# Substitutions in a minibinder against a PepSY-like beta-lactamase inhibitor

The target was a PepSY-like beta-lactamase inhibitor from Flavobacteriaceae.

Target sequence: MKNLVIGLFVLGLTSLGFSQNKKGEIKEVKLNDVVITNVNFSYLEKVQDRTTADFVQVLETEASRYNVMESPKFDGRNEPFKIVFRGSKGHIIATYDNNGKILKTKEQYKDIKLPKHLMKSVLSQYPNSGLLKVVYTVNYNDQKEVEKTYEIQIMNNNIKKNLKISSGEKLNKAVTLNIDN

Starting binder sequence: MSGFIWLFFPGPVSEEEATARAEKMIKDLGLNMKIESVEIYEDLDEDDDEEDYWFRFKLVEIEQ

Here is the predicted structure of the unmutated complex.
Amino acid sequence: MKNLVIGLFVLGLTSLGFSQNKKGEIKEVKLNDVVITNVNFSYLEKVQDRTTADFVQVLETEASRYNVMESPKFDGRNEPFKIVFRGSKGHIIATYDNNGKILKTKEQYKDIKLPKHLMKSVLSQYPNSGLLKVVYTVNYNDQKEVEKTYEIQIMNNNIKKNLKISSGEKLNKAVTLNIDN
Amino acid sequence: MSGFIWLFFPGPVSEEEATARAEKMIKDLGLNMKIESVEIYEDLDEDDDEEDYWFRFKLVEIEQ
């Protein structure tokens, strides 16, 4: 007997206020404990999984919930517009249509936890390594496959090594490693 | 100037042992930096069937 549980957890937002300023301003985003209905579930499904670092998940979720009707840039016209979500470890540049759908994002994060399965793969090839640098990049487009890339620098046997791990909708490889010279 | 070191352990390790390893890496790389702080993260599933530990060491440059 198999119990197939398909749950849609819906939280409605009674009030979610955002103020966006361009060019390097750090914006604190407030999240309410109300029911959330999210037109951008398709964005979240493509950019997030269980291995996505907590900081990244929080910022991507904030972008998915952004109420474009309350943006200072919203004027009711049919032109896409950009909002920047910035936190201590990275940022998202999101392009929205006037209905609040994310058309594309460009995301970059530094100093985040590498997914455990990727780190284990690194350690199998380079035992006893430590991470010196982590850069995570996401390029999302609603009409294309998402591109996800980890660029890391490790120390292994007193030697720095630069590795690149690329992924996307074709993510059947756990790790693709590239050593820069 | 600042930086970090992440160490991953597939089981419990003392903060002292992890710190000593990070300090050895700093020395071996010839970095003029010291550890300013350490953060410890458990990498657990909801079922608690894996206990892996991350240490994040924040580094700051030593001014002469």
């Amino acid at each position: 007997m198999k119990n197939l549980v398909i749950g849609l957890f819906v939280l409605g937002l009674t009030s979610l206020g955002f103020s966006q300023n361009k060019k390097g301003e750090i914006k604190e985003v407030k999240l309410n404990d109300v029911v959330i209905t999210n037109v951008n579930f398709s964005y979240l499904e493509k950019v997030q999984d269980r291995t996505t670092a907590d900081f990244v998940q929080v910022l991507e979720t904030e972008a998915s919930r952004y109420n474009v009707m309350e943006s200072p840039k919203f004027d009711g016209r049919n032109e896409p517009f950009k909002i920047v979500f910035r936190g201590s470890k990275g940022h998202i540049i999101a392009t929205y249509d006037n209905n609040g759908k994310i058309l594309k994002t460009k995301e970059q994060y530094k100093d985040i936890k590498l997914p455990k399965h990727l780190m284990k793969s690194v350690l199998s090839q380079y035992p006893n390594s430590g991470l010196l640098k982590v850069v995570y990049t996401v390029n999302y487009n609603d009409q294309k496959e998402v591109e996800k890339t980890y660029e890391i620098q490790i120390m292994n046997n007193n030697i720095k090594k630069n590795l690149k791990i690329s992924s996307g909708e074709k993510l059947n490889k756990a790790v693709t490693l590239n050593i820069d010279n | 100037m600042s930086g970090f070191i992440w160490l991953f352990f597939p089981g419990p390790v003392s903060e002292e042992e992890a710190t000593a390893r990070a300090e050895k890496m700093i020395k071996d790389l010839g970095l003029n930096m010291k550890i300013e702080s350490v953060e410890i993260y458990e990498d657990l599933d909801e079922d608690d069937d894996e206990e892996d530990y991350w240490f994040r060491f924040k580094l700051v440059e030593i001014e002469q």

All structures and effects described here were predicted by computation, and none was measured.

## Step 1: W6F and R56N

W6F in strand 1 and R56N in strand 3 were predicted to weaken binding greatly. The binder's Trp6 had hydrogen-bonded to target Asp111, lain against Ile112, Lys113 and Leu131, and paired with the Leu131 backbone. Binder Arg56 had formed a salt bridge to Asp111, despite sitting near target Lys89. The variant could not be placed reliably. Phenylalanine lacks the indole NH and asparagine has no charge, so either may have loosened the hold on Asp111.

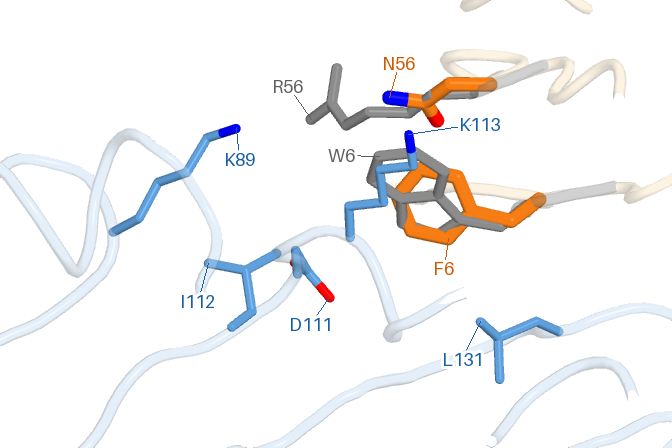
W6F and R56N, with old side chains in gray, new ones in orange and target Lys89, Asp111, Ile112, Lys113 and Leu131 in blue. Only one of the repeated predictions is pictured each time, with dashes for its possible hydrogen bonds; the text counts only contacts that most of the models share.

## Step 2: W6S and D43E

Combining W6S with D43E in strand 2 gave a far poorer predicted binder than the start. No dependable binding arrangement emerged. Glutamate preserves the charge that binder Asp43 had presented to target Lys113, which left the loss of Trp6's broad aromatic surface as the likelier cause.

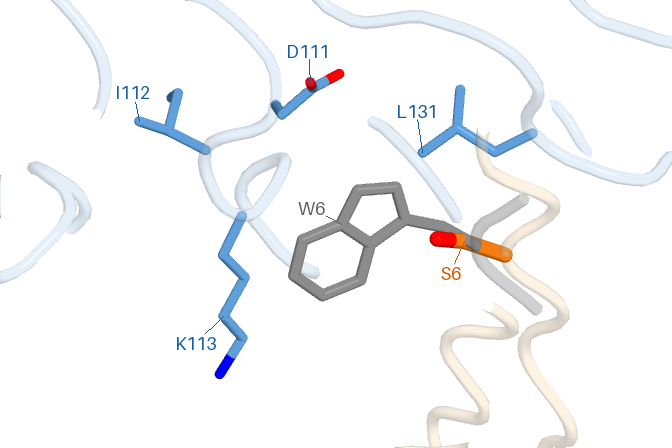
W6S beside target Asp111, Ile112, Lys113 and Leu131.

## Step 3: D43S and E50L

With D43S and the loop substitution E50L, predicted binding was reduced. The binder's short, neutral Ser43 gave up the salt bridge to target Lys113 and only grazed Lys116. Binder Glu50 had brushed target Lys120, whereas Leu50 found no lasting partner. The binder shifted, and its Asp52 lost a salt bridge to Lys120. Removing negative charge beside these lysines was a plausible cost.

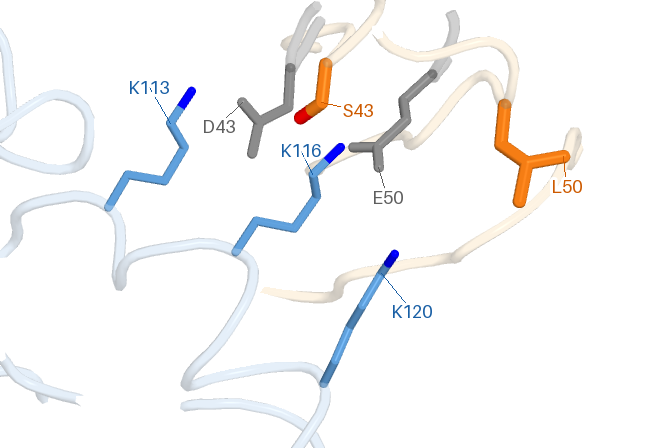
D43S and E50L with target Lys113, Lys116 and Lys120.

## Step 4: F4Y and E50V

F4Y in strand 1, together with E50V, was predicted to strengthen binding. Binder Phe4 had rested against target Asp111, Leu132 and Lys133. Tyr4 left Leu132 but added hydrogen bonds to the backbone of target Asp111 and Val134, suggesting that a hydroxyl suited this site. Binder Val50 made no persistent contact. The binder also moved: among other changes, its Glu51 gained a salt bridge to target Lys116 and its Asp52 lost one to target Lys120. Both substitutions were carried forward, their separate contributions unknown.

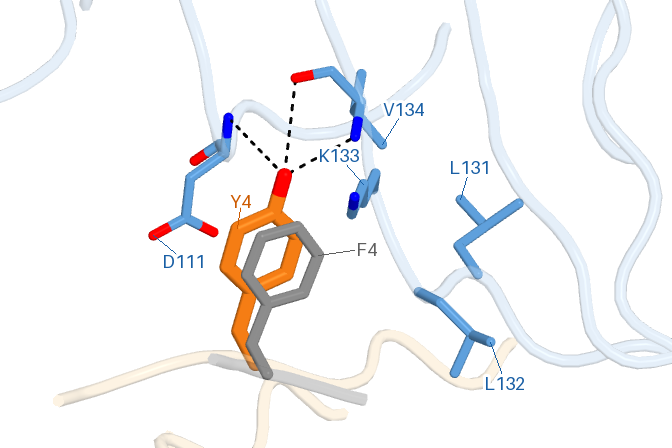
F4Y among target Asp111, Leu131, Leu132, Lys133 and Val134.

## Step 5: G3R and M25I

The variant with G3R in strand 1 and M25I in the helix underperformed the best design so far in silico. Binder position 3 had no stable target contact in either form. Binder Met25 had covered target Gly130 and Met155, but Ile25 reached only Met155, perhaps because it is shorter and branched. The binder's Arg56 also stopped packing against target Asp111.

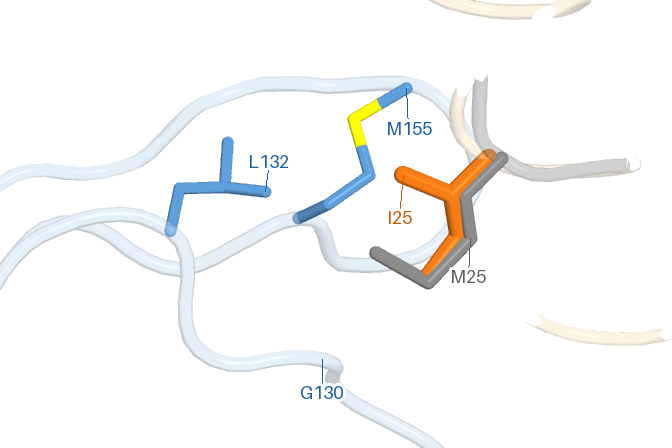
M25I near target Gly130, Leu132 and Met155.

## Step 6: D28E and D43Q

D28E in the helix and D43Q were predicted to diminish binding sharply. Binder Glu28 kept aspartate's contact with target Asn158 and extended to Met155. Binder Gln43 leaned on target Lys116 but could not form the salt bridge to Lys113, and binder Trp54 drew away from Lys116. As in step 3, the missing charge at position 43 was a reasonable suspect.

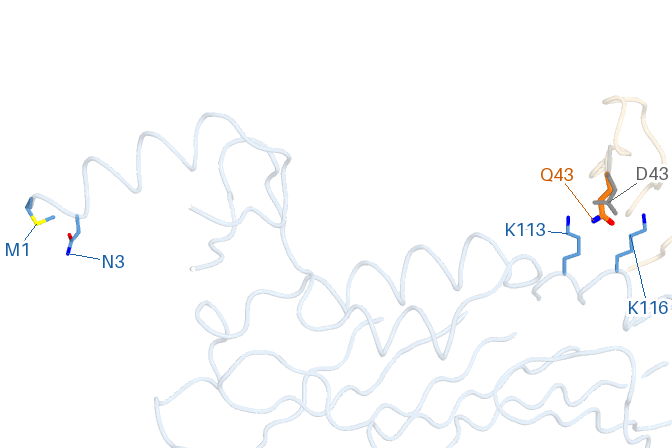
D43Q with target Met1, Asn3, Lys113 and Lys116.

## Step 7: D28A and D43E

Pairing D28A with D43E gave a better predicted binder. Binder Glu43 retained the salt bridge to target Lys113 and also lay against Lys116, probably helped by its extra methylene. Binder Ala28 only skimmed target Met155 and Asn158, where Asp28 had packed against Asn158. Elsewhere, binder Tyr41 settled onto Lys113, and binder Glu51 and Asp52 gained salt bridges to target Lys120, although binder Trp54 lost its Lys116 contact. Neither substitution was tested alone, and both joined F4Y and E50V in the best design so far.

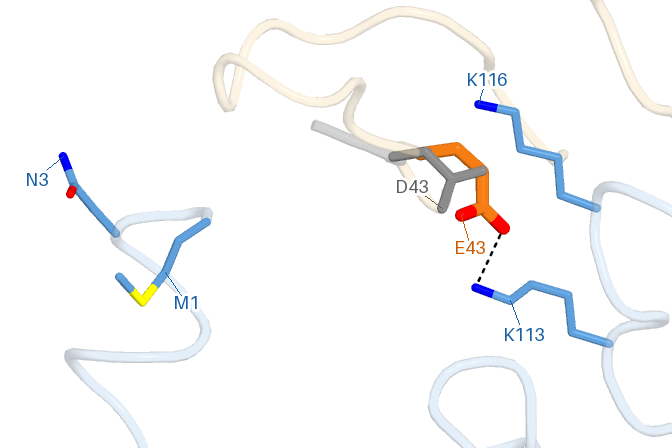
D43E with target Met1, Asn3, Lys113 and Lys116.

## Step 8: M25I and Y41D

Predicted binding was greatly reduced by M25I with Y41D in strand 2. Binder Ile25 again missed target Gly130. Binder Asp41 stayed against target Lys113, as the tyrosine had, and added a salt bridge to it. These modest contact changes did not explain so large a drop.

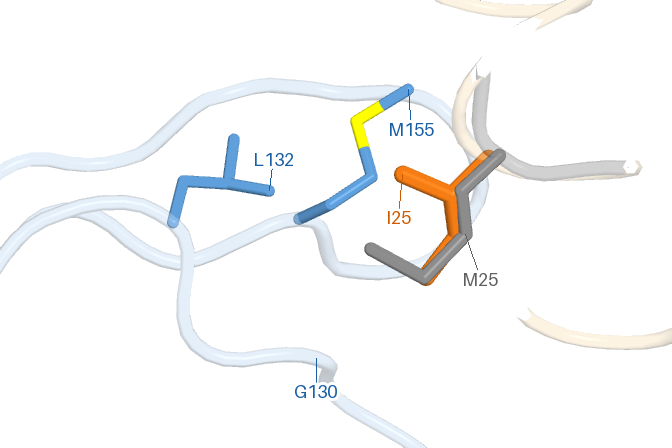
M25I alongside target Gly130, Leu132 and Met155.

## Step 9: Y41D and K58E

Y41D, this time with K58E in strand 3, was predicted to weaken binding. Binder Asp41 again formed a salt bridge to target Lys113, while binder Glu43 slipped off target Lys116. Binder position 58 had no regular partner on the target before or after. Since both Asp41 variants fell short, an aromatic ring along the lysine's aliphatic stem may have served better than another acid.

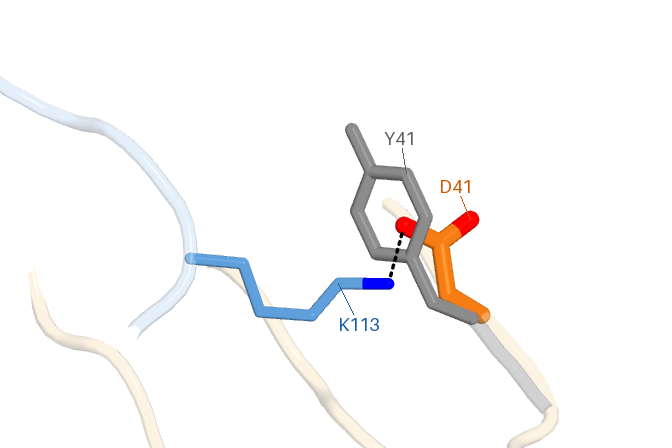
Y41D next to target Lys113.

## Step 10: L29F and E51A

L29F in the helix and E51A in strand 3 made a much poorer predicted binder. Binder Leu29 had fitted against target Leu132, Met155 and Lys160, and the bulkier Phe29 lost Leu132. Binder Ala51 could not replace glutamate's salt bridges to target Lys116 and Lys120. The binder shifted, and its Tyr41 left target Lys113. Poorer hydrophobic fit, lost charge or both could have been responsible.

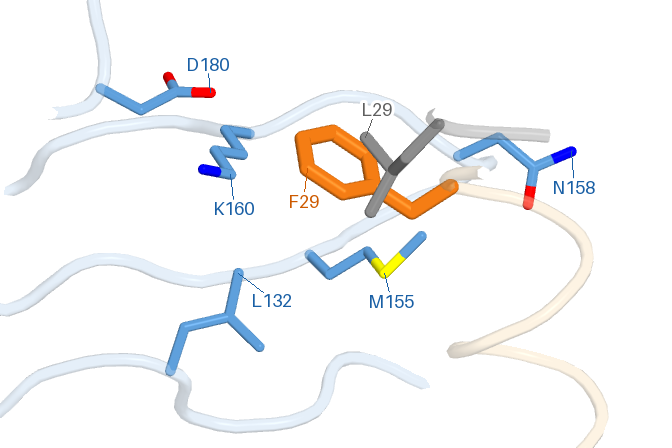
L29F among target Leu132, Met155, Asn158, Lys160 and Asp180.

## Step 11: E43T and E51D

The design carrying E43T and E51D underperformed by a wide margin in silico. Binder Thr43 lost the salt bridge to target Lys113 and scarcely reached Lys116. The binder's shorter Asp51 still paired with Lys116 but not with target Lys120, which also parted from binder Asp52. Reach, as well as charge, appeared to matter at these lysines.

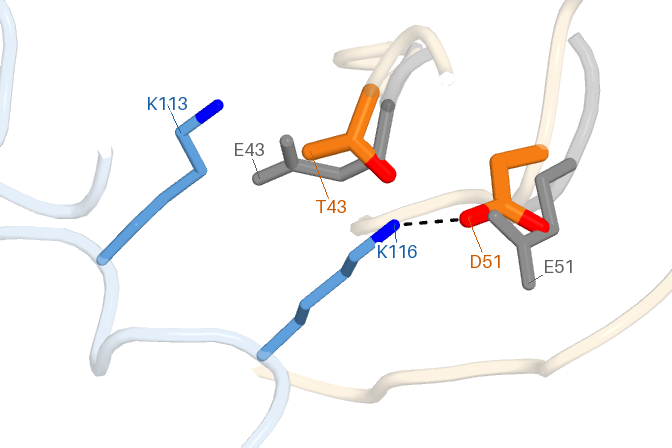
E51D and E43T with target Lys113 and Lys116, the old binder overlaid on the new pose.

## Step 12: L7M and E46D

L7M in strand 1 and E46D in a loop were predicted to diminish binding substantially. Binder Met7, like leucine, made only glancing contact with target Gly130, and neither acid at binder position 46 engaged the target consistently. Binder Arg21 even gained a hydrogen bond to target Asn128. The contacts did not account for the result.

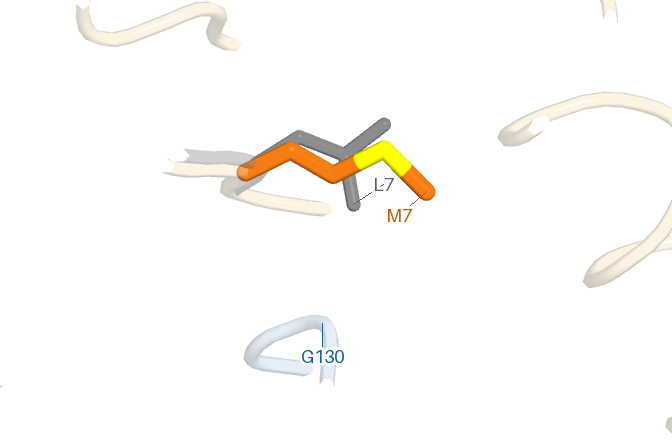
L7M beside target Gly130.

## Step 13: E43S and D47Y

With E43S and the loop substitution D47Y, predicted binding was much reduced. Binder Ser43 had no salt bridge to target Lys113 and little contact with Lys116, while binder position 47 remained without a steady partner. Binder Tyr41 also left Lys113, and binder Asp52 lost its salt bridge to target Lys120. The pattern echoed step 3 and again pointed to the value of an acid at position 43.

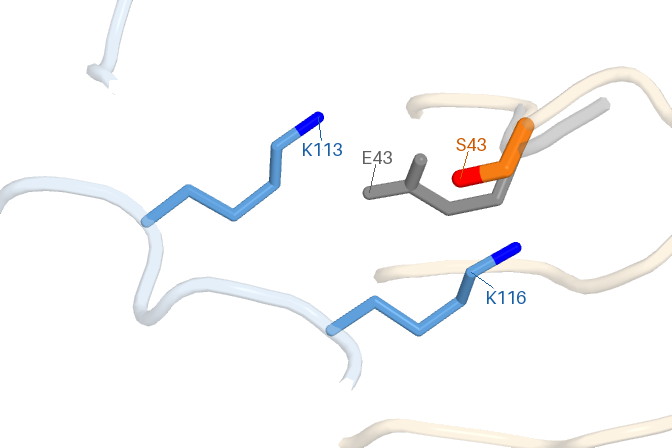
E43S near target Lys113 and Lys116.

## Step 14: I5F and R21N

I5F in strand 1 and R21N in the helix produced a poorer predicted binder. Binder Ile5 had touched only target Leu132, whereas Phe5 also spread over Gly130, Leu131 and Met155. However, binder Tyr4 lost its contact with target Lys133 and its hydrogen bond to Val134, and binder Met25 left Gly130, so the ring may have crowded its neighbors. Binder Asn21 also lacked arginine's faint contact with target Asn128.

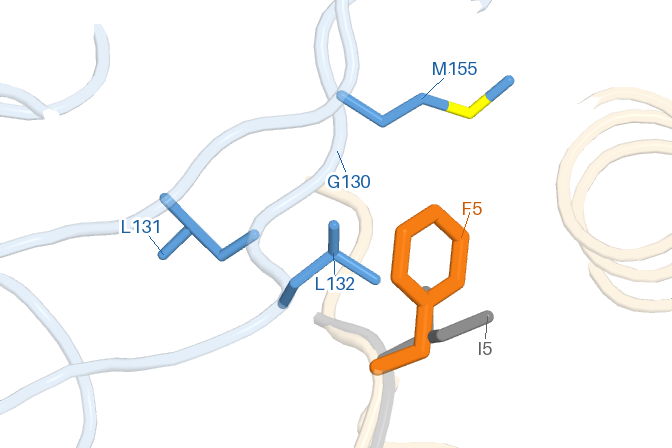
I5F against target Gly130, Leu131, Leu132 and Met155.

## Step 15: W6Q and F8V

W6Q and F8V, both in strand 1, were predicted to weaken binding severely. Binder Trp6 had covered target Asp111, Ile112, Lys113 and Leu131, and binder Phe8 had nestled against Lys116, Met119, Lys120 and Leu123 on the target's helix. The variant had no trustworthy bound structure, probably because the smaller side chains could not replace so much nonpolar surface.

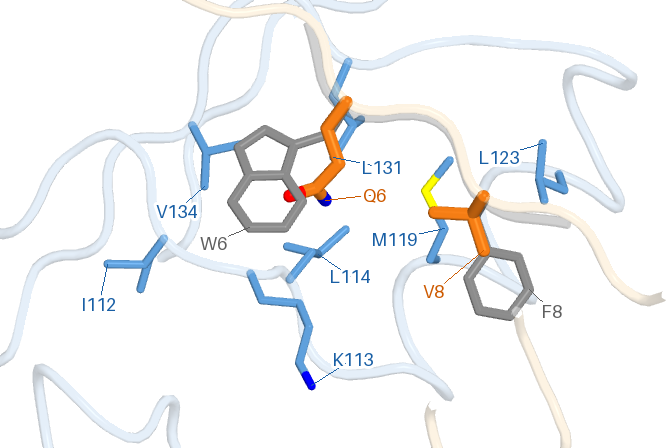
W6Q and F8V overlaid on the earlier design's pose, with target residues including Ile112, Lys113, Met119, Leu123 and Leu131.

## Step 16: A28L and D52N

A28L combined with D52N in strand 3 strongly underperformed in silico. Binder Ala28 had sat just within reach of target Met155 and Asn158, and binder Asp52 had formed salt bridges to target Lys116 and Lys120. The variant's placement was too uncertain to reveal new contacts. Lost charge at position 52 and added bulk at position 28 were both possible causes.

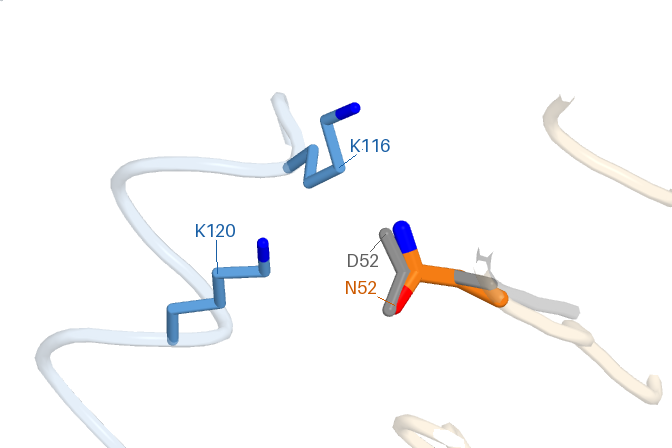
D52N with target Lys116 and Lys120.

## The final design: F4Y, D28A, D43E and E50V

The design from step 7 was the best overall. It was a far better predicted binder than the start, and its interface was modelled with confidence.

Final sequence: MSGYIWLFFPGPVSEEEATARAEKMIKALGLNMKIESVEIYEELDEDDDVEDYWFRFKLVEIEQ

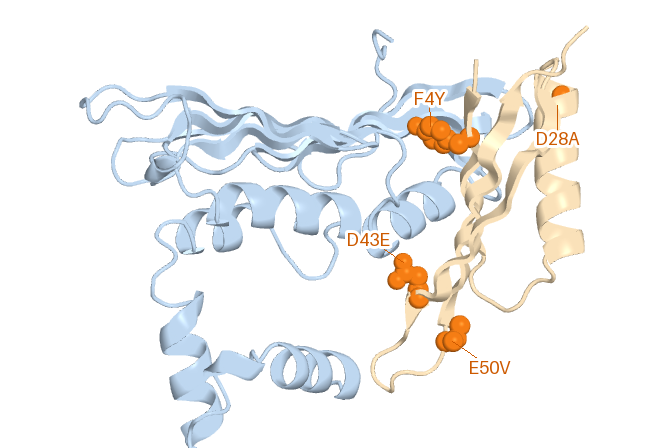
The final complex, with the target in pale blue, the binder in pale orange and side chains that differ from the start as orange spheres.

## What the predictions favored

The predictions favored an aromatic center on the binder. Trp6 paired with the backbone of target Leu131, Phe8 and Trp54 lay around target Met119, and Tyr4 hydrogen-bonded to the target's backbone. Beside them, binder Ile5, Met25 and Leu29 covered the patch formed by target Gly130, Leu132 and Met155, with a small Ala28 at the edge. Target Lys113, Lys116 and Lys120 were best met by the binder's acidic Glu43, Glu51 and Asp52, supported by the Tyr41 ring, while target Asp111 paired with binder Arg56.

Because substitutions came in pairs, lessons about single positions remained inferences. On the binder, the predictions argued against shrinking Trp6 or Phe8, removing the charge at positions 43, 51, 52 or 56, and shortening Glu51. They also disfavored phenylalanine at 5 or 29, isoleucine at 25 and aspartate at 41, even where the new side chain added contacts.